# Side-chain changes in a minibinder for a Lawsonella BFN domain

Target, a BFN domain-containing protein from Lawsonella (possibly one domain of it): MRIPVRIVGIQSDTPEDDPIVILHECVGDRVLGMWIGEQEAALLTFAMTKTEIPRPFTHTTLWRAIQAAGAEVQSVCITAQRDGIFWAEIVLDNSKTVDSRPSDALILAATCGCEITVEESVLNEFGVPDPHNGKMPSQQVGTGNYSDELPEEYNVEIDKFREMLEHLSMDDFLDGPDDEE

Starting minibinder, 64 residues: MSYEKLVEASRKFKESLKKNDPELAEYFDLMAEARKELVKEGKIKPGSASDDGDAIRAAREALQ

Computed backbone of the complex, before any changes:
């Protein structure tokens, strides 16, 4: 049974720490944290802002390629953990699936706006209950407000974060050597 | 986005999480610590895209 979840935030304490993406059941109290790569976390954060960019990123191109092939992304699912690694799949509206890393599946879902799910067995083994059930702060960027339960100063900080992300350029996002040569 | 800006946004999220859901914040600290132990022991590689079921199991047990 596949359980709907939402991305509530990405946690990284230092540049040396791998980011943790945090998923919460849409209906229920379980939370799943997973490590993803730092580049993938940045791409996921960027995808969640819905900021327009002049050239498509890989996941936009992937989405467009699926559509050009005559299918549509229906959902993504975190399907299993095998040998210490979480597995995911992209579910198409023609009943076919595409193997994916969790990070790529989540970035694609944020890009196209499809449902994110987790197999119940994965939530049972790797999830933990949220004792405050649904009151956890959301790292929502450029989207709806899930922070009406939070202090007003936190809501101000979320607005500042969203504004900062909306002013980012591809050069800021792709921090490193100039690639316009 | 630069990684430095992602880390700053994440730090503010973590501060809010500690304030509003301290037990869950503690759990994610336990996850991070368990992973550091496995890296130190040479059982997993540090880096992008590493998903570590054993570290999560250890954190869940420590929460009990």
């Amino acid at each position: 049974m596949r359980i709907p979840v939402r991305i509530v935030g990405i946690q990284s304490d230092t540049p040396e720490d791998d980011p943790i993406v945090i998923l919460h059941e849409c209906v229920g109290d379980r939370v799943l944290g997973m490590w993803i790569g730092e580049q993938e976390a940045a791409l996921l954060t960027f995808a969640m802002t819905k900021t327009e960019i002049p050239r498509p990123f890989t996941h936009t191109t992937l989405w467009r390629a699926i559509q050009a092939a005559g299918a549509e992304v229906q959902s993504v699912c975190i399907t299993a953990q095998r040998d210490g690694i979480f597995w995911a799949e992209i579910v198409l509206d023609n009943s076919k699936t595409v193997d994916s890393r969790p990070s790529d599946a989540l970035i694609l879902a944020a890009t196209c706006g499809c449902e994110i799910t987790v197999e119940e067995s994965v939530l049972n083994e790797f999830g933990v209950p949220d004792p405050h059930n649904g009151k956890m702060p959301s790292q929502q960027v450029g989207t709806g407000n899930y922070s009406d339960e939070l202090p007003e100063e936190y809501n101000v900080e979320i607005d500042k974060f969203r504004e900062m992300l909306e002013h980012l350029s591809m050069d800021d996002f792709l921090d490193g050597p100039d690639d316009e040569e | 986005m630069s990684y430095e800006k992602l880390v700053e946004a994440s730090r503010k999220f973590k501060e809010s999480l500690k304030k509003n859901d301290p037990e869950l914040a503690e759990y994610f600290d336990l996850m991070a610590e368990a992973r550091k132990e496995l890296v130190k022991e040479g059982k997993i590689k540090p880096g992008s895209a590493s998903d570590d079921g054993d570290a999560i199991r250890a954190a869940r047990e420590a929460l009990q």

The site spans target strands bearing Q11, I22, V31, W35 and F86, loops bearing D13, D18, G84 and H132, and helical residues including E125 and F126. The binder meets it with three helices.

All structures and outcomes here are computed predictions of how each variant meets the target, not measurements. Each candidate is built on and compared with the template, the best design so far. Changes always refer to binder residues.

## Candidate 1: K14N/L30E/S48D

Q: How does K14N/L30E/S48D compare with the starting design?

A: It comes out behind in the prediction, with no reliable placement on the target. Binder K14, in helix 1, lies against target Q11 and forms a salt bridge with target D13, which neutral asparagine cannot replace. Binder L30 has no lasting contact and S48 only grazes the target. The lost charge pair is a plausible cause, but is not isolated.

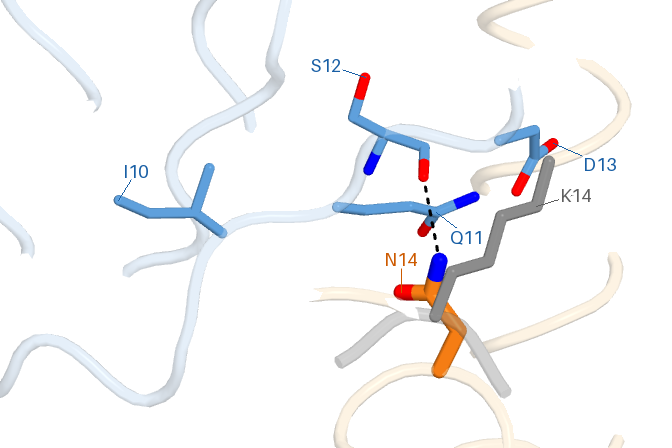
K14N near target Q11 and D13, with the old side chain gray, the new one orange and target residues blue. Dashes in these pictures mark polar contacts in a single prediction; some don't hold up in repeat predictions, and the text doesn't count them.

## Candidate 2: K14R/E23Q/R60Y

Q: What does K14R/E23Q/R60Y, with a change in each helix, do?

A: The prediction puts it far behind and finds no dependable pose. K14R keeps its charge, while E23Q neutralizes a residue resting on target P131. Binder R60 hydrogen-bonds to the backbone of target N124, E125 and G127, a network that tyrosine's lone hydroxyl probably cannot reproduce.

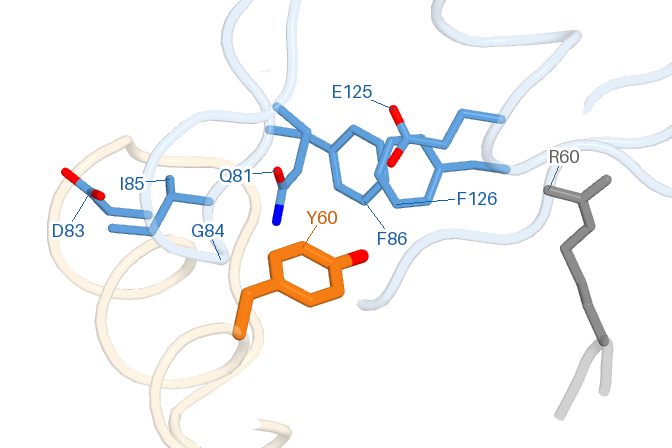
R60Y near target E125 and F126, with the variant overlaid on the earlier pose.

## Candidate 3: V7T/S10N/F28L

Q: How does V7T/S10N/F28L fare?

A: This candidate falls behind in the prediction, and its position is uncertain. Binder V7 touches target T14, and S10 hydrogen-bonds to the backbone of target I10 and S12, where asparagine may be too large. Binder F28 covers target I20, I22 and V31, a hydrophobic patch that leucine might fill less well.

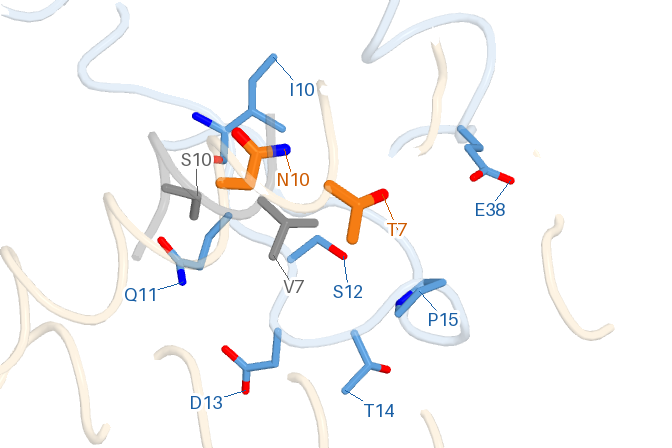
S10N and V7T beside target residues I10 through P15.

## Candidate 4: L24F/Y27E/M31L

Q: What follows from L24F/Y27E/M31L, all in helix 2?

A: It comes out far behind, with no trustworthy predicted complex. In the template, binder L24 meets target V31 and M136, Y27 meets target V128, and M31 meets target I20, G33 and W35. Reshaping this largely nonpolar face while adding a charge probably spoils its fit.

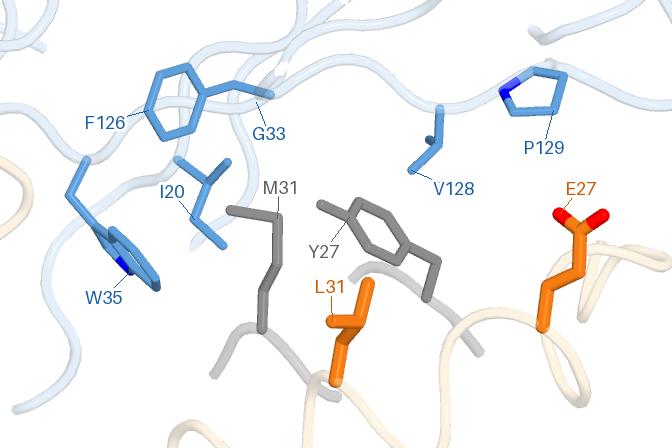
M31L and Y27E near target W35 and V128, with the variant overlaid on the earlier pose.

## Candidate 5: K36M/G47L/R57N

Q: Where does K36M/G47L/R57N land?

A: Far behind in the prediction, without a settled pose. Binder K36 and G47 only brush target D17 and D18, respectively, but nonpolar replacements are a poor match for that acidic loop. R57N gives up the charge that pairs with target E125 and shortens a side chain lying on target F126. Any of these could contribute.

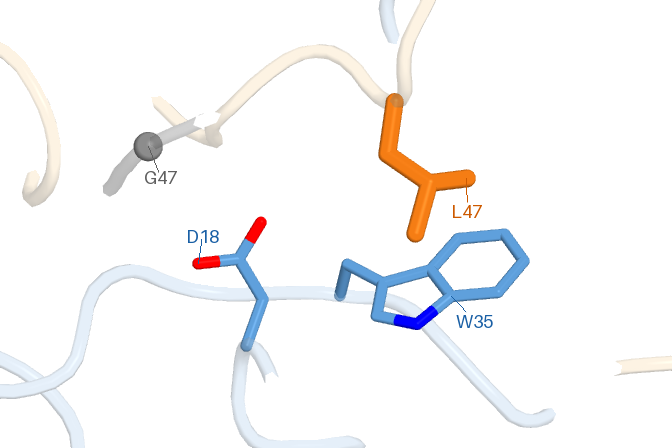
G47L near target D18 and W35, with the variant overlaid on the earlier pose.

## Candidate 6: K14R/M31Y

Q: How does the pair K14R/M31Y perform?

A: The template stays ahead in the prediction, and the candidate cannot be placed reliably. Arginine could in principle still pair with target D13. Flexible binder M31 may fit beside target G33 and W35 better than either tyrosine or the earlier leucine. However, K14R also appears in both this setback and candidate 2, so the cause stays open.

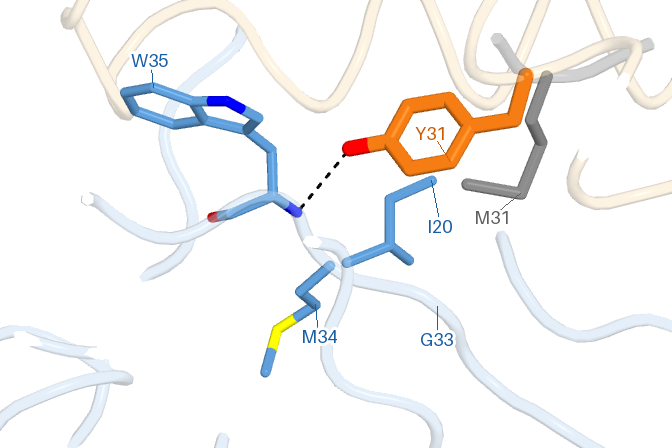
M31Y beside target I20, G33 and W35.

## Candidate 7: L17I/D51V/I56L

Q: What is the result of L17I/D51V/I56L?

A: It trails in the prediction, with no convincing pose. Binder L17 contacts target M136, loop residue D51 contacts target F86, and I56 sits against target W35, F86 and F126. Leucine and isoleucine differ only in branching, so shape may matter here, although D51V also removes a charge.

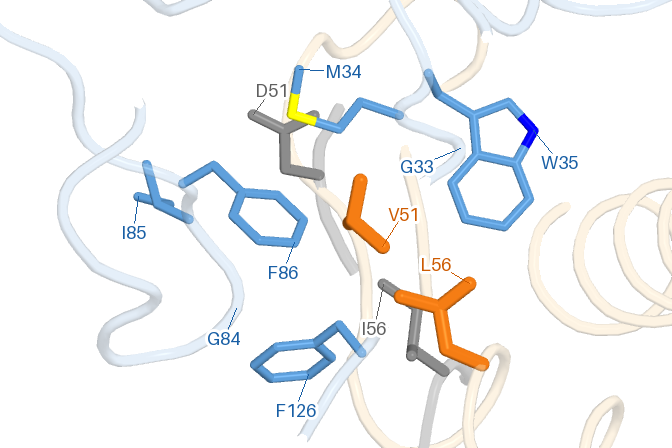
D51V and I56L near target W35, F86 and F126.

## Candidate 8: S10G/D21N

Q: What happens with S10G/D21N?

A: It comes out ahead in the prediction and becomes the template. Binder D21, in the loop after helix 1, sits near the like charge of target D130. N21 instead hydrogen-bonds to target D130 and H132, plausibly turning repulsion into attraction.

Binder G10 gives up serine's side-chain contacts for a backbone-to-backbone hydrogen bond with target S12. Elsewhere, binder F13 gains contact with target Q11, and R57 hydrogen-bonds to target Q81. Neither change is tested alone.

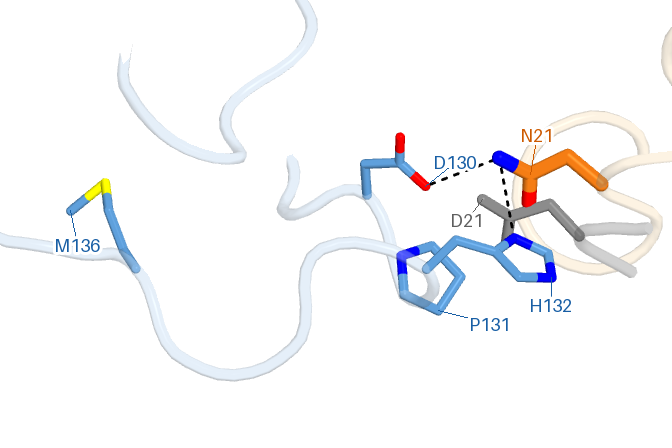
D21N beside target D130, P131 and H132.

## Candidate 9: A9Y/I56Y

Q: How do the two tyrosines of A9Y/I56Y fare?

A: They come out behind in the prediction. Binder Y9 packs against target M164 and L168, where alanine made little contact. Binder Y56 keeps isoleucine's aromatic neighbors and adds a hydrogen bond to the backbone of target G33.

However, binder G53 loses its backbone bond to target G84, and R57 loses its polar links to target Q81 and E125. The larger ring may displace helix 3, costing more than the new contacts return.

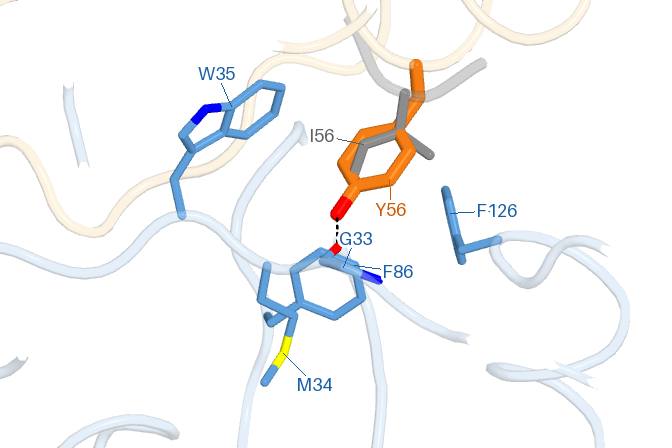
I56Y among target G33, W35, F86 and F126.

## Candidate 10: V7A/L63M

Q: What does V7A/L63M do?

A: It comes out about level in the prediction, so the template stays. Binder V7 rests on target P15, whereas A7 just grazes target S12. Near the binder's end, M63 loses leucine's faint contact with target V128. Binder L6 and F13 also lose contact with target A41 and I22, respectively, suggesting that these contacts contribute little.

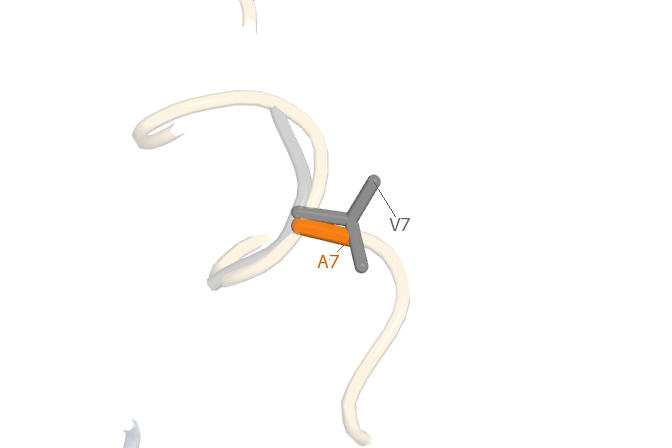
V7A, with the old binder overlaid on the new pose and no target residue close enough to draw.

## Candidate 11: M1P/G10S/P22V

Q: How does M1P/G10S/P22V compare?

A: The prediction leaves it far behind, with no secure placement. Binder M1 and P22 scarcely reach the target, though P22 may help shape the start of helix 2. G10S may disturb the backbone bond to target S12, but the starting design docks with serine here, so the contacts do not explain so large a drop.

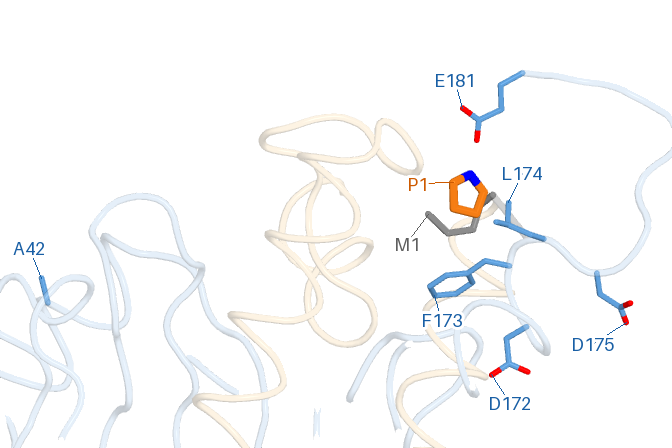
M1P near target A42, D172 and F173.

## Candidate 12: A49G/D54K/A58R

Q: What comes of A49G/D54K/A58R?

A: This candidate moves ahead in the prediction and is the new template. None of the old residues holds a steady target contact. Afterward, loop residue G49 only brushes target G84 and I85, while K54 and R58 in helix 3 still make no lasting contact. Binder L63 gains packing against target V128, and R57 loses its bond to target Q81.

These contacts hardly explain the gain. Added positive charge may suit the acidic target, or glycine may relax the loop.

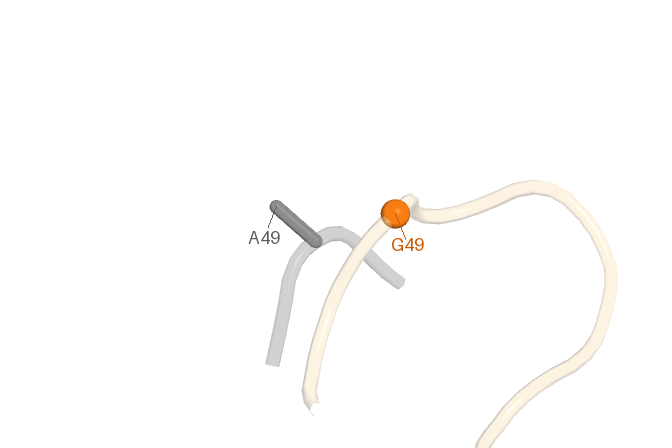
A49G, with the old binder overlaid on the new pose and no target residue close enough to draw.

## Candidate 13: F13H/R35F/A55E

Q: Where does F13H/R35F/A55E finish?

A: It finishes far behind in the prediction, its pose unresolved. Binder F13 covers target V8 through Q11 and I22, a surface probably less suited to polar histidine. R35F removes the charge that pairs with target D18, and A55E puts a longer, charged side chain where alanine fits against target W35.

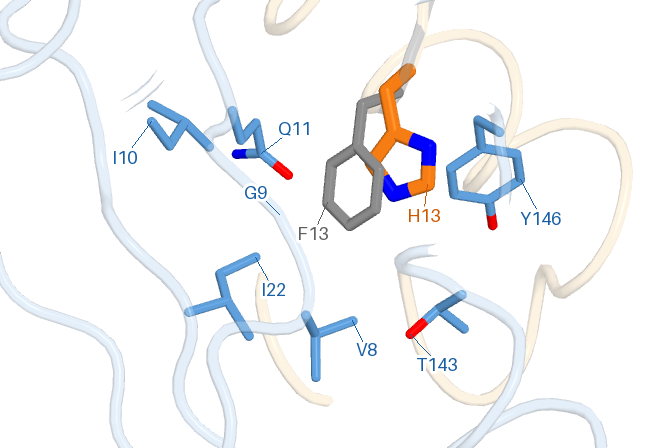
F13H near target V8, Q11 and I22, with the variant overlaid on the earlier pose.

## Candidate 14: K12H/L17F/R57L

Q: How does K12H/L17F/R57L do?

A: It drops far behind in the prediction and lacks a credible pose. Binder K12 has no stable contact, and L17 now only skims target Q11 and I22. The clearest cost is at R57: leucine might still meet target F126 but cannot form the salt bridge with target E125. The other changes may also matter.

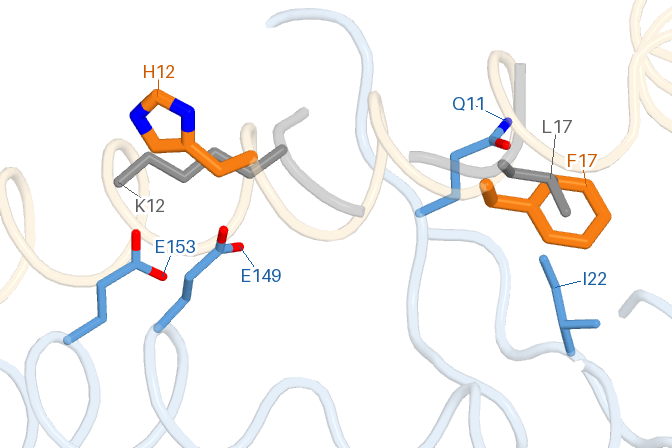
L17F and K12H near target Q11, I22, E149 and E153, with the variant overlaid on the earlier pose.

## Candidate 15: R35V/K36W/R57M

Q: What is the effect of R35V/K36W/R57M?

A: Predicted binding falls far behind the template's, and no reliable complex emerges. Binder R35 pairs with target D18 and leans on target W35, K36 lies near target D17, and R57 pairs with target E125. All become nonpolar, which probably leaves those acids without partners.

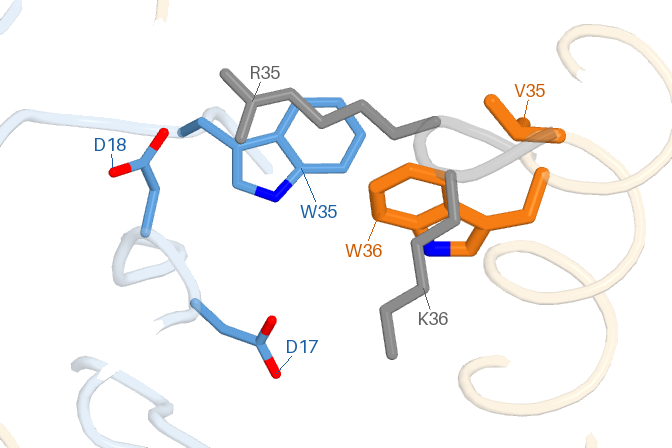
K36W and R35V near target D17, D18 and W35, with the variant overlaid on the earlier pose.

## Candidate 16: S48D/D52Q/G53A

Q: How does S48D/D52Q/G53A, around the start of helix 3, fare?

A: It comes out ahead in the prediction and is carried forward. Binder S48 has no steady contact, but D48 forms a salt bridge with target R101 and hydrogen-bonds to target S103 and the G37 backbone, despite the nearby like charge of target E40.

Binder Q52 adds a hydrogen bond to the backbone of target W35 and contact with target F86. A53's methyl group packs against target Q81, G84 and F126. Both positions keep their backbone bonds to target G84, while binder F13 and R60 lose some packing.

Credit belongs to the group. S48D also appears in candidate 1, so its value may depend on the surrounding sequence, or the other changes there may have masked it.

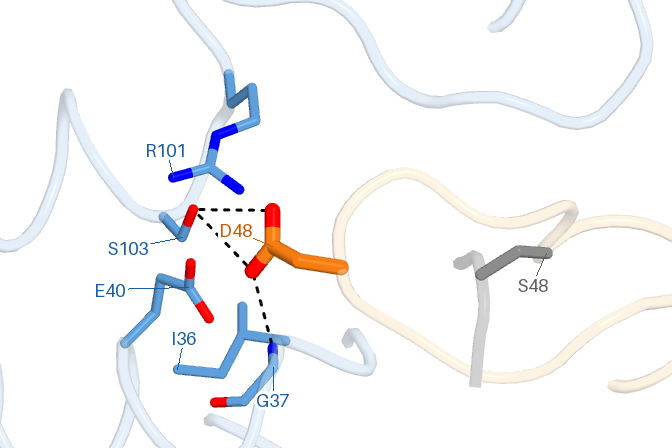
S48D near target G37, E40, R101 and S103, with the old binder overlaid on the new pose.

## Candidate 17: D51F/A55L

Q: What results from D51F/A55L?

A: The prediction places it far behind, in a shifted pose. Binder D51 rests against target G84, which F51 hardly reaches. L55 still meets target W35, but its bulk may push the binder aside. Binder M31 loses contact with target G33, and D48 loses its hold on target G37. New helix 1 contacts with target P15 and I22 apparently do not compensate.

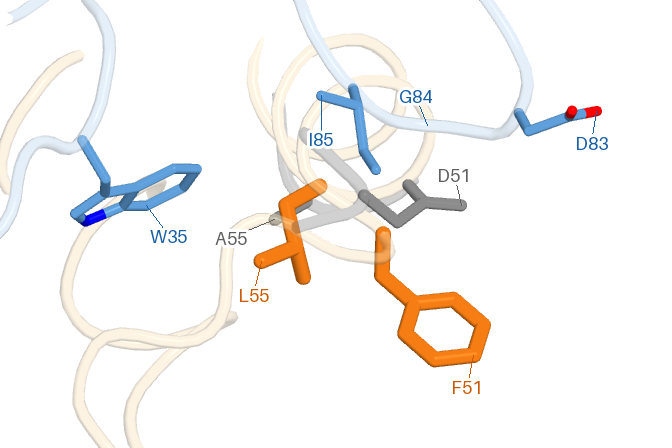
D51F and A55L near target W35 and G84.

## The final design

Candidate 16 is the best overall, far ahead of the start in the prediction and with a confidently modelled interface. It carries S10G/D21N, A49G/D54K/A58R and S48D/D52Q/G53A.

Final sequence: MSYEKLVEAGRKFKESLKKNNPELAEYFDLMAEARKELVKEGKIKPGDGSDQAKAIRRAREALQ

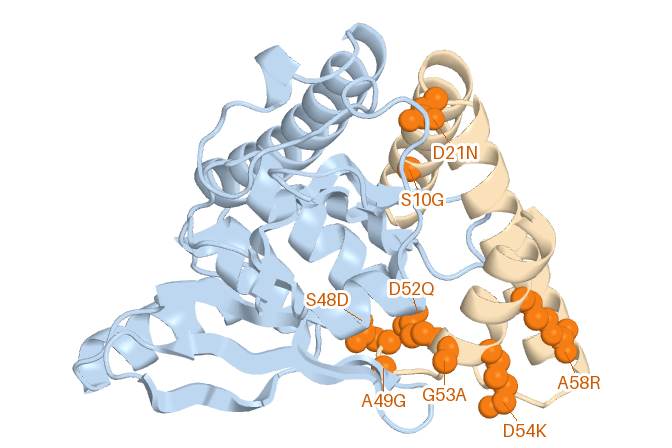
The final complex, with the target pale blue, the binder pale orange and side chains that differ from the start as orange spheres.

## What this target wants

Because changes come in groups, preferences at single positions are inferences. The predictions favor a closely fitted hydrophobic center: binder F13, L24, Y27 and F28 over target V8, I22, V31 and V128, and binder M31, small A53 and A55, and branched I56 around target W35, F86 and F126.

Around that center, they favor matched charges: binder K14, R35, K36 and R57 for target D13, D18, D17 and E125, respectively, and binder D48 for target R101. Neutral N21 suits target D130, while binder G10, Q52, A53 and R60 hydrogen-bond to the target's backbone.

The predictions argue against removing the positive charge at binder position 35 or 57, reshaping M31, placing a nonpolar residue at 51, or enlarging 55 or 56. Extra contacts appear to help only when the existing ones can largely stay in place.